Interviewer: This site on a Bacillota sulfate transporter/antisigma-factor antagonist STAS protein poses a mixed chemical problem: covering hydrophobic helical surfaces while accommodating the charges around them.

The target sequence is: MLNIKTERQKGKISFSLSGQFDMGTADILEDAVENEDLTGVQSIAFVLSKLEFIDSTGIGELIKYYRKFAGQGITMELINENPEIEEVLELIGVREIMAEN

The starting minibinder, 83 residues long, is: SSAAALEELLERMKELLERFREILEKKKLSPHDRRKAYIALSFAERFLRELESGEEEEEYTEEDLEIFVRFMERLLERFEAEQ

Here is the predicted structure of the unmutated complex.
């Protein structure tokens, strides 16, 4: 199960993910993002610190959102304090992919 | 041309997939390393499906593939060295 806590501040949106982020739950994140009006938004953060699991589908979703937001001029951040999740991100080179424009 | 460059990257990725499969079949990996290898393999298969489908989607680019290939090669070298 994936749970998402959405927080908005002036020009910023934060999506905090907890639980499992995989093929069975990717649509939950898609719905949460689609429910937000991005007008005037300058940056979006995905907070992964409370994720228990992520697989190749979840990683693909993050890269998809990075490209979508970059095309709209919105800066995207991945915020994570869970070392096991960070290891998966580093394994694939996700942060390097997201450092490219 | 970029079409030739992409085709070369796809062939390189296929080579890496075969080497990962051989490692998973033949090597005694720790449960932790086996999980890492499996995630990398699953993601590589996803990359190949996207790029071979001919969809010019914003999900994956040629530059993404270059980065991913480089990271796969580093991971593979670690597993091969841990014998």
């Amino acid at each position: 199960m994936l749970n998402i806590k959405t927080e908005r501040q002036k020009g910023k949106i934060s999506f905090s993910l907890s639980g499992q982020f995989d093929m069975g739950t990717a649509d939950i994140l898609e719905d949460a993002v689609e429910n937000e009006d991005l007008t005037g938004v300058q940056s979006i953060a995905f907070v992964l610190s409370k994720l228990e699991f992520i697989d190749s589908t979840g990683i693909g979703e993050l890269i998809k959102y990075y490209r979508k937001f970059a095309g709209q001029g919105i800066t995207m951040e991945l915020i994570n304090e869970n070392p096991e999740i960070e290891e998966v991100l580093e394994l694939i080179g996700v942060r390097e992919i997201m450092a490219e424009n | 041309s970029s079409a030739a460059a992409l085709e070369e990257l796809l062939e390189r990725m296929k080579e890496l997939l075969e080497r990962f499969r051989e490692i998973l079949e033949k090597k005694k990996l720790s449960p932790h390393d086996r999980r890492k290898a499996y995630i990398a393999l699953s993601f590589a298969e996803r990359f190949l499906r996207e790029l071979e489908s001919g969809e010019e989607e914003e999900e994956y680019t040629e530059e993404d593939l270059e980065i991913f290939v480089r990271f796969m090669e580093r991971l593979l070298e670690r597993f091969e060295a841990e014998q």

What holds them together?

Designer: The structures and outcomes here are all computed, with no experimental confirmation. Binder helix 2 sets Ile39 against target Val88 and Leu91, and Phe43 against target Ile59, Ile63 and Ile92. Helix 3 covers target residues from Glu90 to Glu100. This design is our first reference, and any improvement replaces it.

Interviewer: Does E58R give better affinity than the reference has?

Designer: No, predicted affinity is about equal. Neither glutamate nor arginine at this binder loop position keeps a steady contact with the target. Glu58 stays.

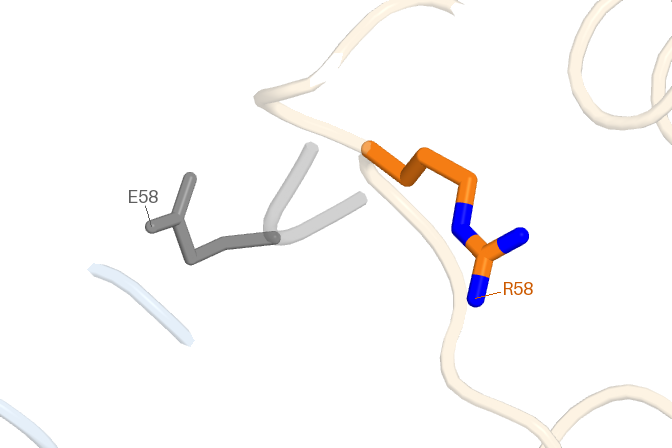
E58R, with the old binder overlaid on the new pose, shows the old side chain in gray and the new in orange, with no target residue (blue in close-ups) near enough to draw. These views use one predicted model apiece and draw its polar contacts as dashes; only those that persist from model to model count as bonds in the text.

Interviewer: Which direction does affinity move with A40L?

Designer: Upward, in the prediction. Ala40 on binder helix 2 only grazes target Leu91 and Ile92, whereas leucine rests against Leu91. The longer side chain probably buries hydrophobic surface that a methyl group hardly reaches. This design becomes the reference.

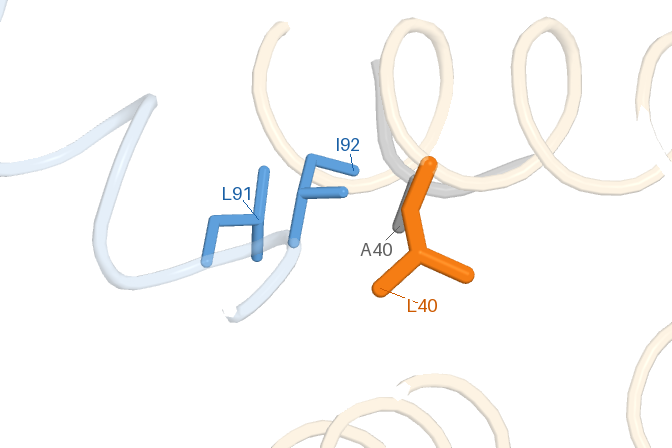
A40L is shown with target Leu91 and Ile92.

Interviewer: Is it true that I67Y would leave binding unaffected?

Designer: No, predicted binding drops sharply. Ile67 on binder helix 3 lies against target Glu96 and Ile97. A tyrosine ring may be too bulky there, but the modelled complex is too uncertain to supply an explanation. Ile67 stays.

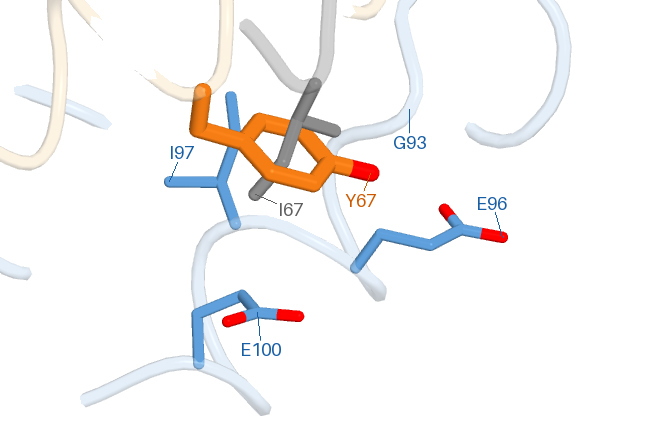
I67Y is shown with target Gly93, Glu96, Ile97 and Glu100.

Interviewer: Should I prioritize E63Y with F71Q?

Designer: Yes, predicted binding rises, making this the reference. Both sit on binder helix 3. Tyr63 removes a negative charge near target Glu100, contacts Ile97 and Glu100, and hydrogen-bonds to the Glu96 backbone. Gln71 keeps the phenylalanine's packing against target Ile92 and Gly93, loses Glu96, and hydrogen-bonds to the backbone of Glu90 and Leu91. Less repulsion and new polar bonds could both help, but neither mutation can be credited alone.

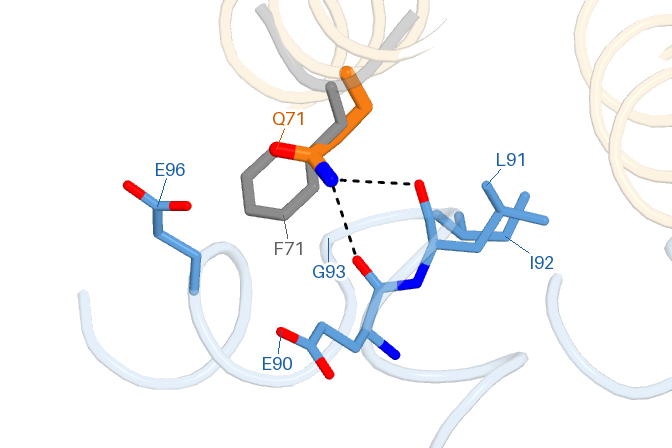
F71Q is shown with target Glu90, Leu91, Ile92, Gly93 and Glu96.

Interviewer: Is binding diminished when this reference takes E58R?

Designer: No, it is predicted to be undiminished. The binder's loop residue again finds no lasting partner with either charge, so the reference stands.

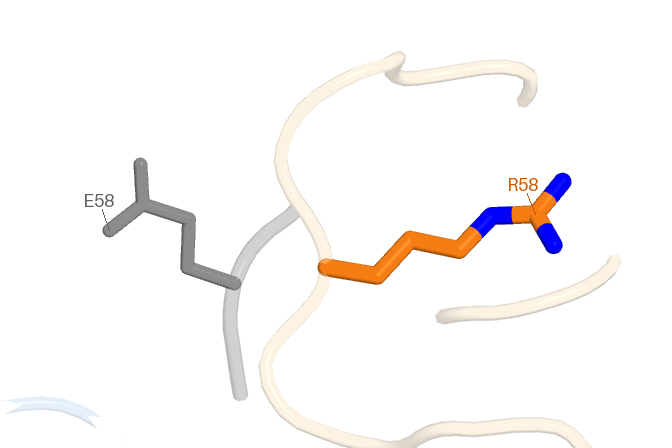
E58R is shown with no target residue close enough to draw.

Interviewer: After I67K, does binding go down?

Designer: Yes, steeply in the prediction. Binder Ile67 nestles against target Gly93, Glu96 and Ile97, while lysine merely brushes the last two. Binder Arg70 also loses its salt bridge to target Glu96. Despite the nearby acid, this spot seems to need nonpolar packing more than a positive charge. Isoleucine remains.

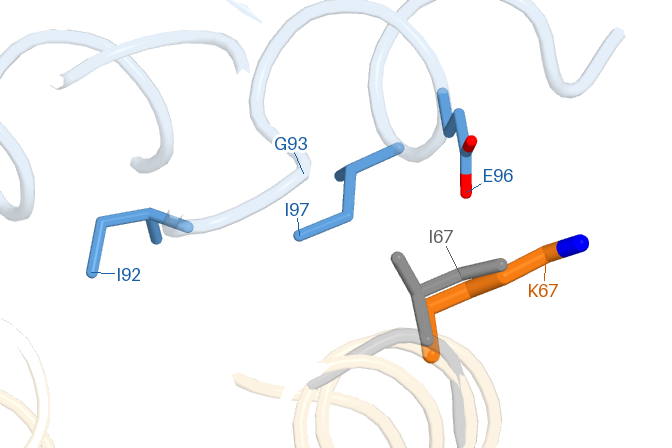
I67K is shown with target Ile92, Gly93, Glu96 and Ile97.

Interviewer: Does S42A improve on the reference's affinity?

Designer: No, computed affinity is about equal. Ser42 on binder helix 2 hydrogen-bonds to target Ser56, which alanine only skims. That bond appears to be worth little, perhaps because water can substitute. The reference keeps serine.

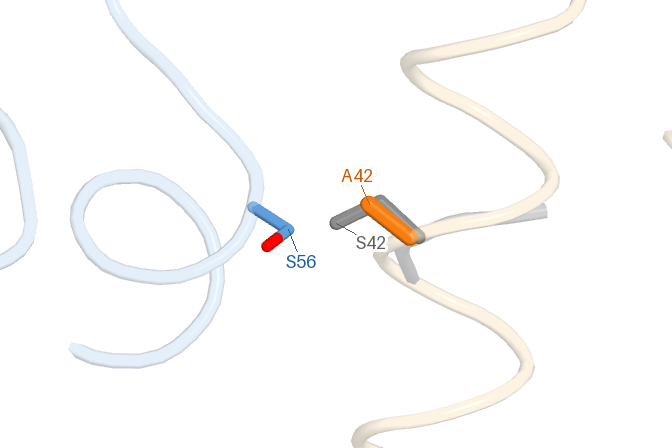
S42A is shown with target Ser56.

Interviewer: Which way does affinity move with K36R and I67L together?

Designer: Downward, as modelled. On binder helix 2, Arg36 retains contact with target Leu91 but loses lysine's salt bridge to Glu87. Binder Leu67 meets the same residues as isoleucine, yet the bridge from binder Arg70 to target Glu96 disappears. Either mutation could be responsible, and neither is kept.

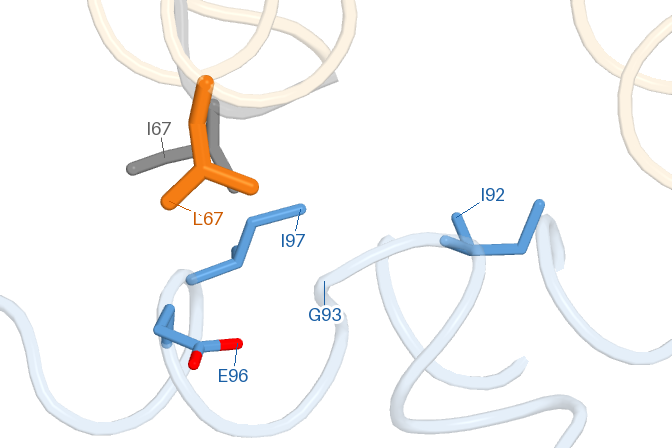
I67L is shown with target Ile92, Gly93, Glu96 and Ile97.

Interviewer: Would R46E leave binding unaffected?

Designer: Yes, essentially, in the prediction. Arg46 on binder helix 2 leans on target Ser56, while glutamate makes glancing contact with Ser56 and Thr57. Both partners are uncharged, which may be why charge reversal matters little. The reference is unchanged.

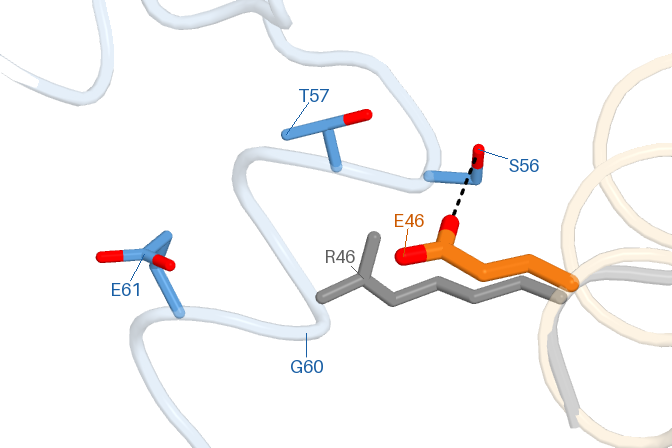
R46E is shown with target Ser56, Thr57, Gly60 and Glu61.

Interviewer: Does S42H deserve priority?

Designer: Not particularly, since expected binding is unchanged. Histidine gives up the binder serine's hydrogen bond to target Ser56, and its ring makes little contact in return. It is not carried forward.

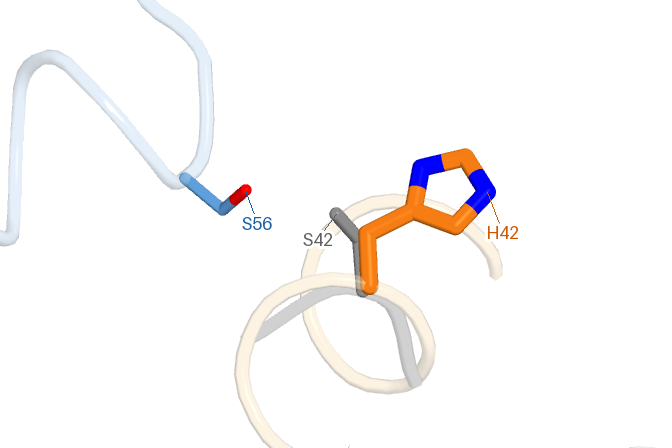
S42H is shown with target Ser56.

Interviewer: Is binding diminished in the E59D design?

Designer: No, predicted binding holds. This binder loop residue contacts target Lys64 as either glutamate or aspartate, so the shorter acid apparently serves as well. Glu59 stays.

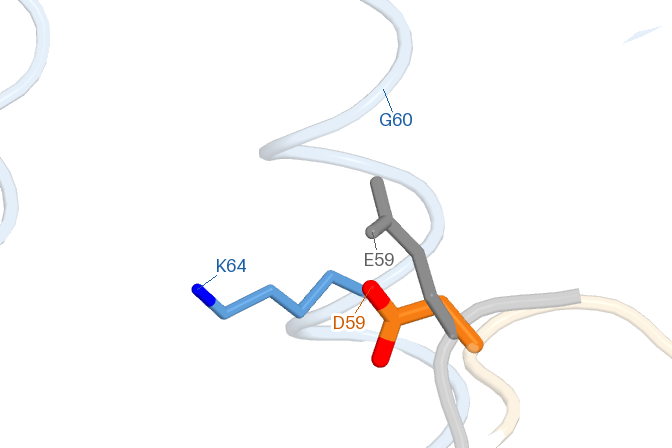
E59D is shown with target Gly60 and Lys64.

Interviewer: After S42A plus I67L, does binding go down?

Designer: Yes, it is predicted to fall. Binder Ala42 again forfeits the bond to target Ser56. Binder Leu67 loses target Ile97, while binder Arg70 loses its salt bridge and Gln71 some packing. Since S42A alone is neutral, leucine is the likely cause: it matches isoleucine in size but branches farther from the backbone. The reference stands.

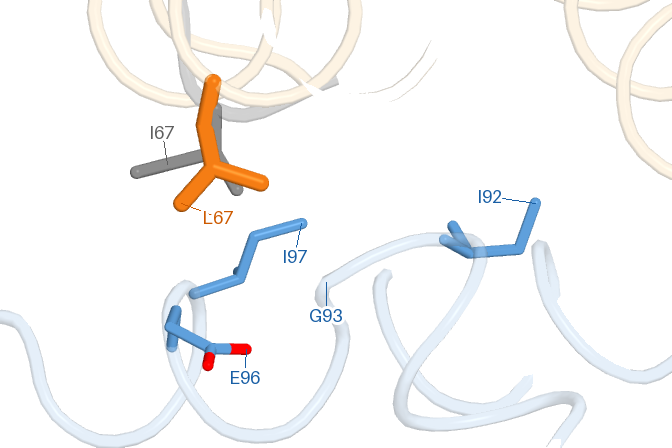
I67L is shown beside target Ile92, Gly93, Glu96 and Ile97.

Interviewer: Does S42T give better affinity?

Designer: No, modelled affinity is about the same. Threonine retains a hydroxyl, yet the hydrogen bond to target Ser56 gives way to a faint contact. The bond again looks dispensable, and binder Ser42 remains.

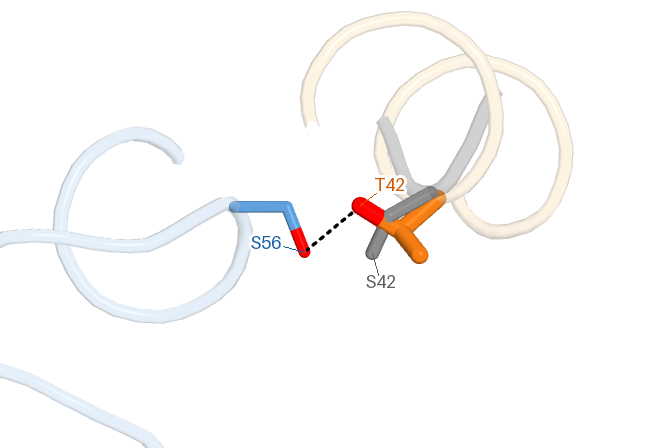
S42T is shown with target Ser56.

Interviewer: Where does affinity move with T61Y and Q71V?

Designer: Downward, by prediction. Thr61 in the binder loop hydrogen-bonds to target Arg67, whereas tyrosine finds no stable partner. Binder Val71 lacks the amide that bonds to the backbone of target Glu90 and Leu91, and scarcely reaches the surface. Both losses are plausible causes, and both mutations are dropped.

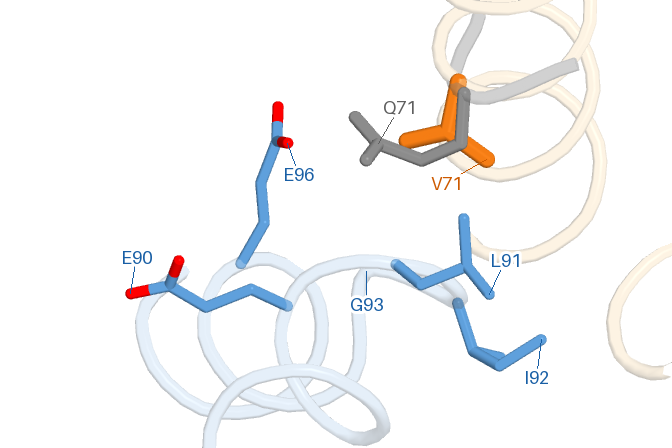
Q71V is shown with target Glu90, Leu91, Ile92, Gly93 and Glu96.

Interviewer: Would I67A with F68I leave binding unaffected?

Designer: No, computed binding falls a long way. On binder helix 3, Ala67 loses target Gly93, and Ile68 only grazes target Ile92, where phenylalanine packs. Binder Gln71 also loses both bonds to the target backbone. Shrinking two neighbors may unseat the helix, though their effects cannot be separated. Neither is kept.

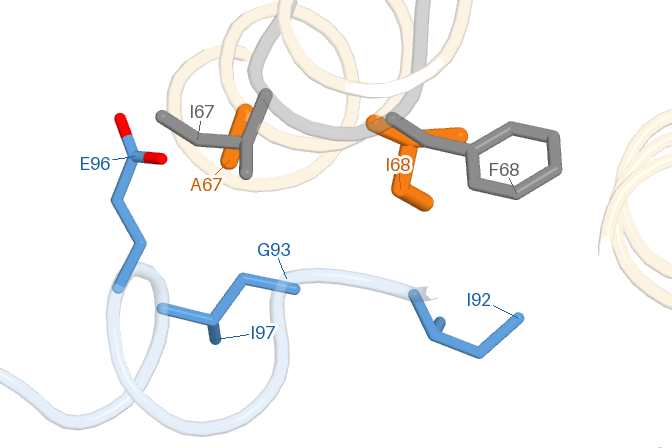
I67A and F68I are shown with target Ile92, Gly93, Glu96 and Ile97.

Interviewer: Should I prioritize R46Y?

Designer: Yes, predicted binding rises. Binder Arg46 contacts only target Ser56, while tyrosine spreads across Ser56, Thr57 and Gly60. Glycine's lack of a side chain probably lets the ring lie close to the helix. Binder Ile39 and Leu40 also gain contact with target Ile92, and binder Arg35 replaces Lys36 in the salt bridge to target Glu87. This becomes the reference.

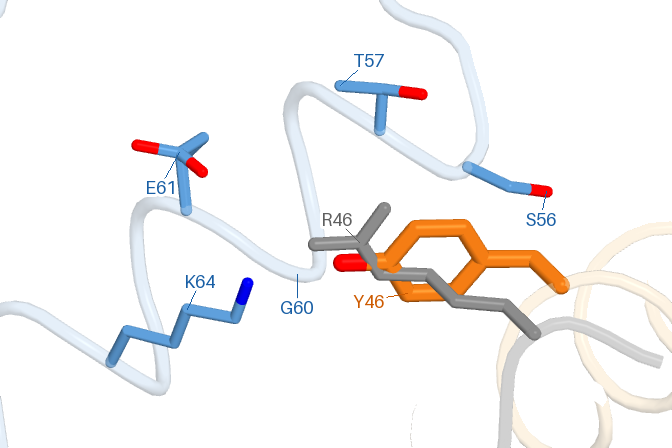
R46Y is shown with target Ser56, Thr57, Gly60, Glu61 and Lys64.

Interviewer: Which design is best overall?

Designer: The one carrying A40L, R46Y, E63Y and F71Q. It is predicted to bind far better than the start, with a confidently modelled interface.

Its sequence is: SSAAALEELLERMKELLERFREILEKKKLSPHDRRKAYILLSFAEYFLRELESGEEEEEYTEYDLEIFVRQMERLLERFEAEQ

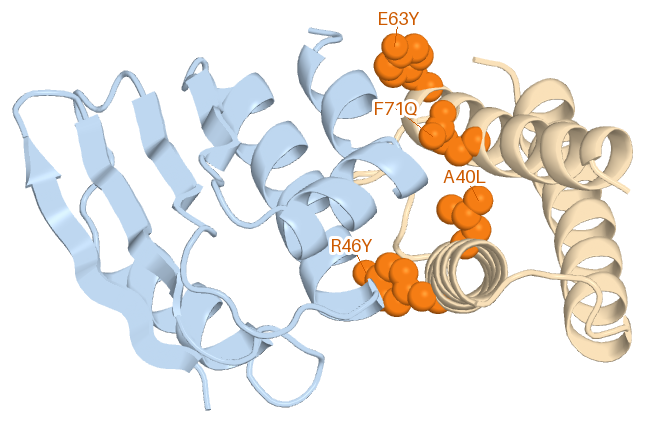
The final complex shows the target in pale blue and the binder in pale orange, with side chains that differ from the start as orange spheres.

Interviewer: What does this target want from a binder?

Designer: The predictions favor a hydrophobic core of binder Ile39, Leu40, Phe43 and Phe68 around target Leu91 and Ile92, with binder Tyr46 over target Ser56, Thr57 and Gly60. They favor binder Tyr63 and Gln71 as a pair, placing an uncharged ring beside target Glu100 and an amide against the target backbone. Salt bridges from binder Arg35, Glu50 and Asp64 reach target Glu87, Lys64 and Arg67 respectively, though their individual worth is unknown.

Binder position 67 appears to need isoleucine, since every design replacing it has poorer predicted binding. The predictions also argue against shrinking binder Ile67 and Phe68 together, or removing the hydrogen bonds of Thr61 and Gln71 together. The substitutions tried at binder positions 42, 58 and 59 are tolerated but offer no expected gain.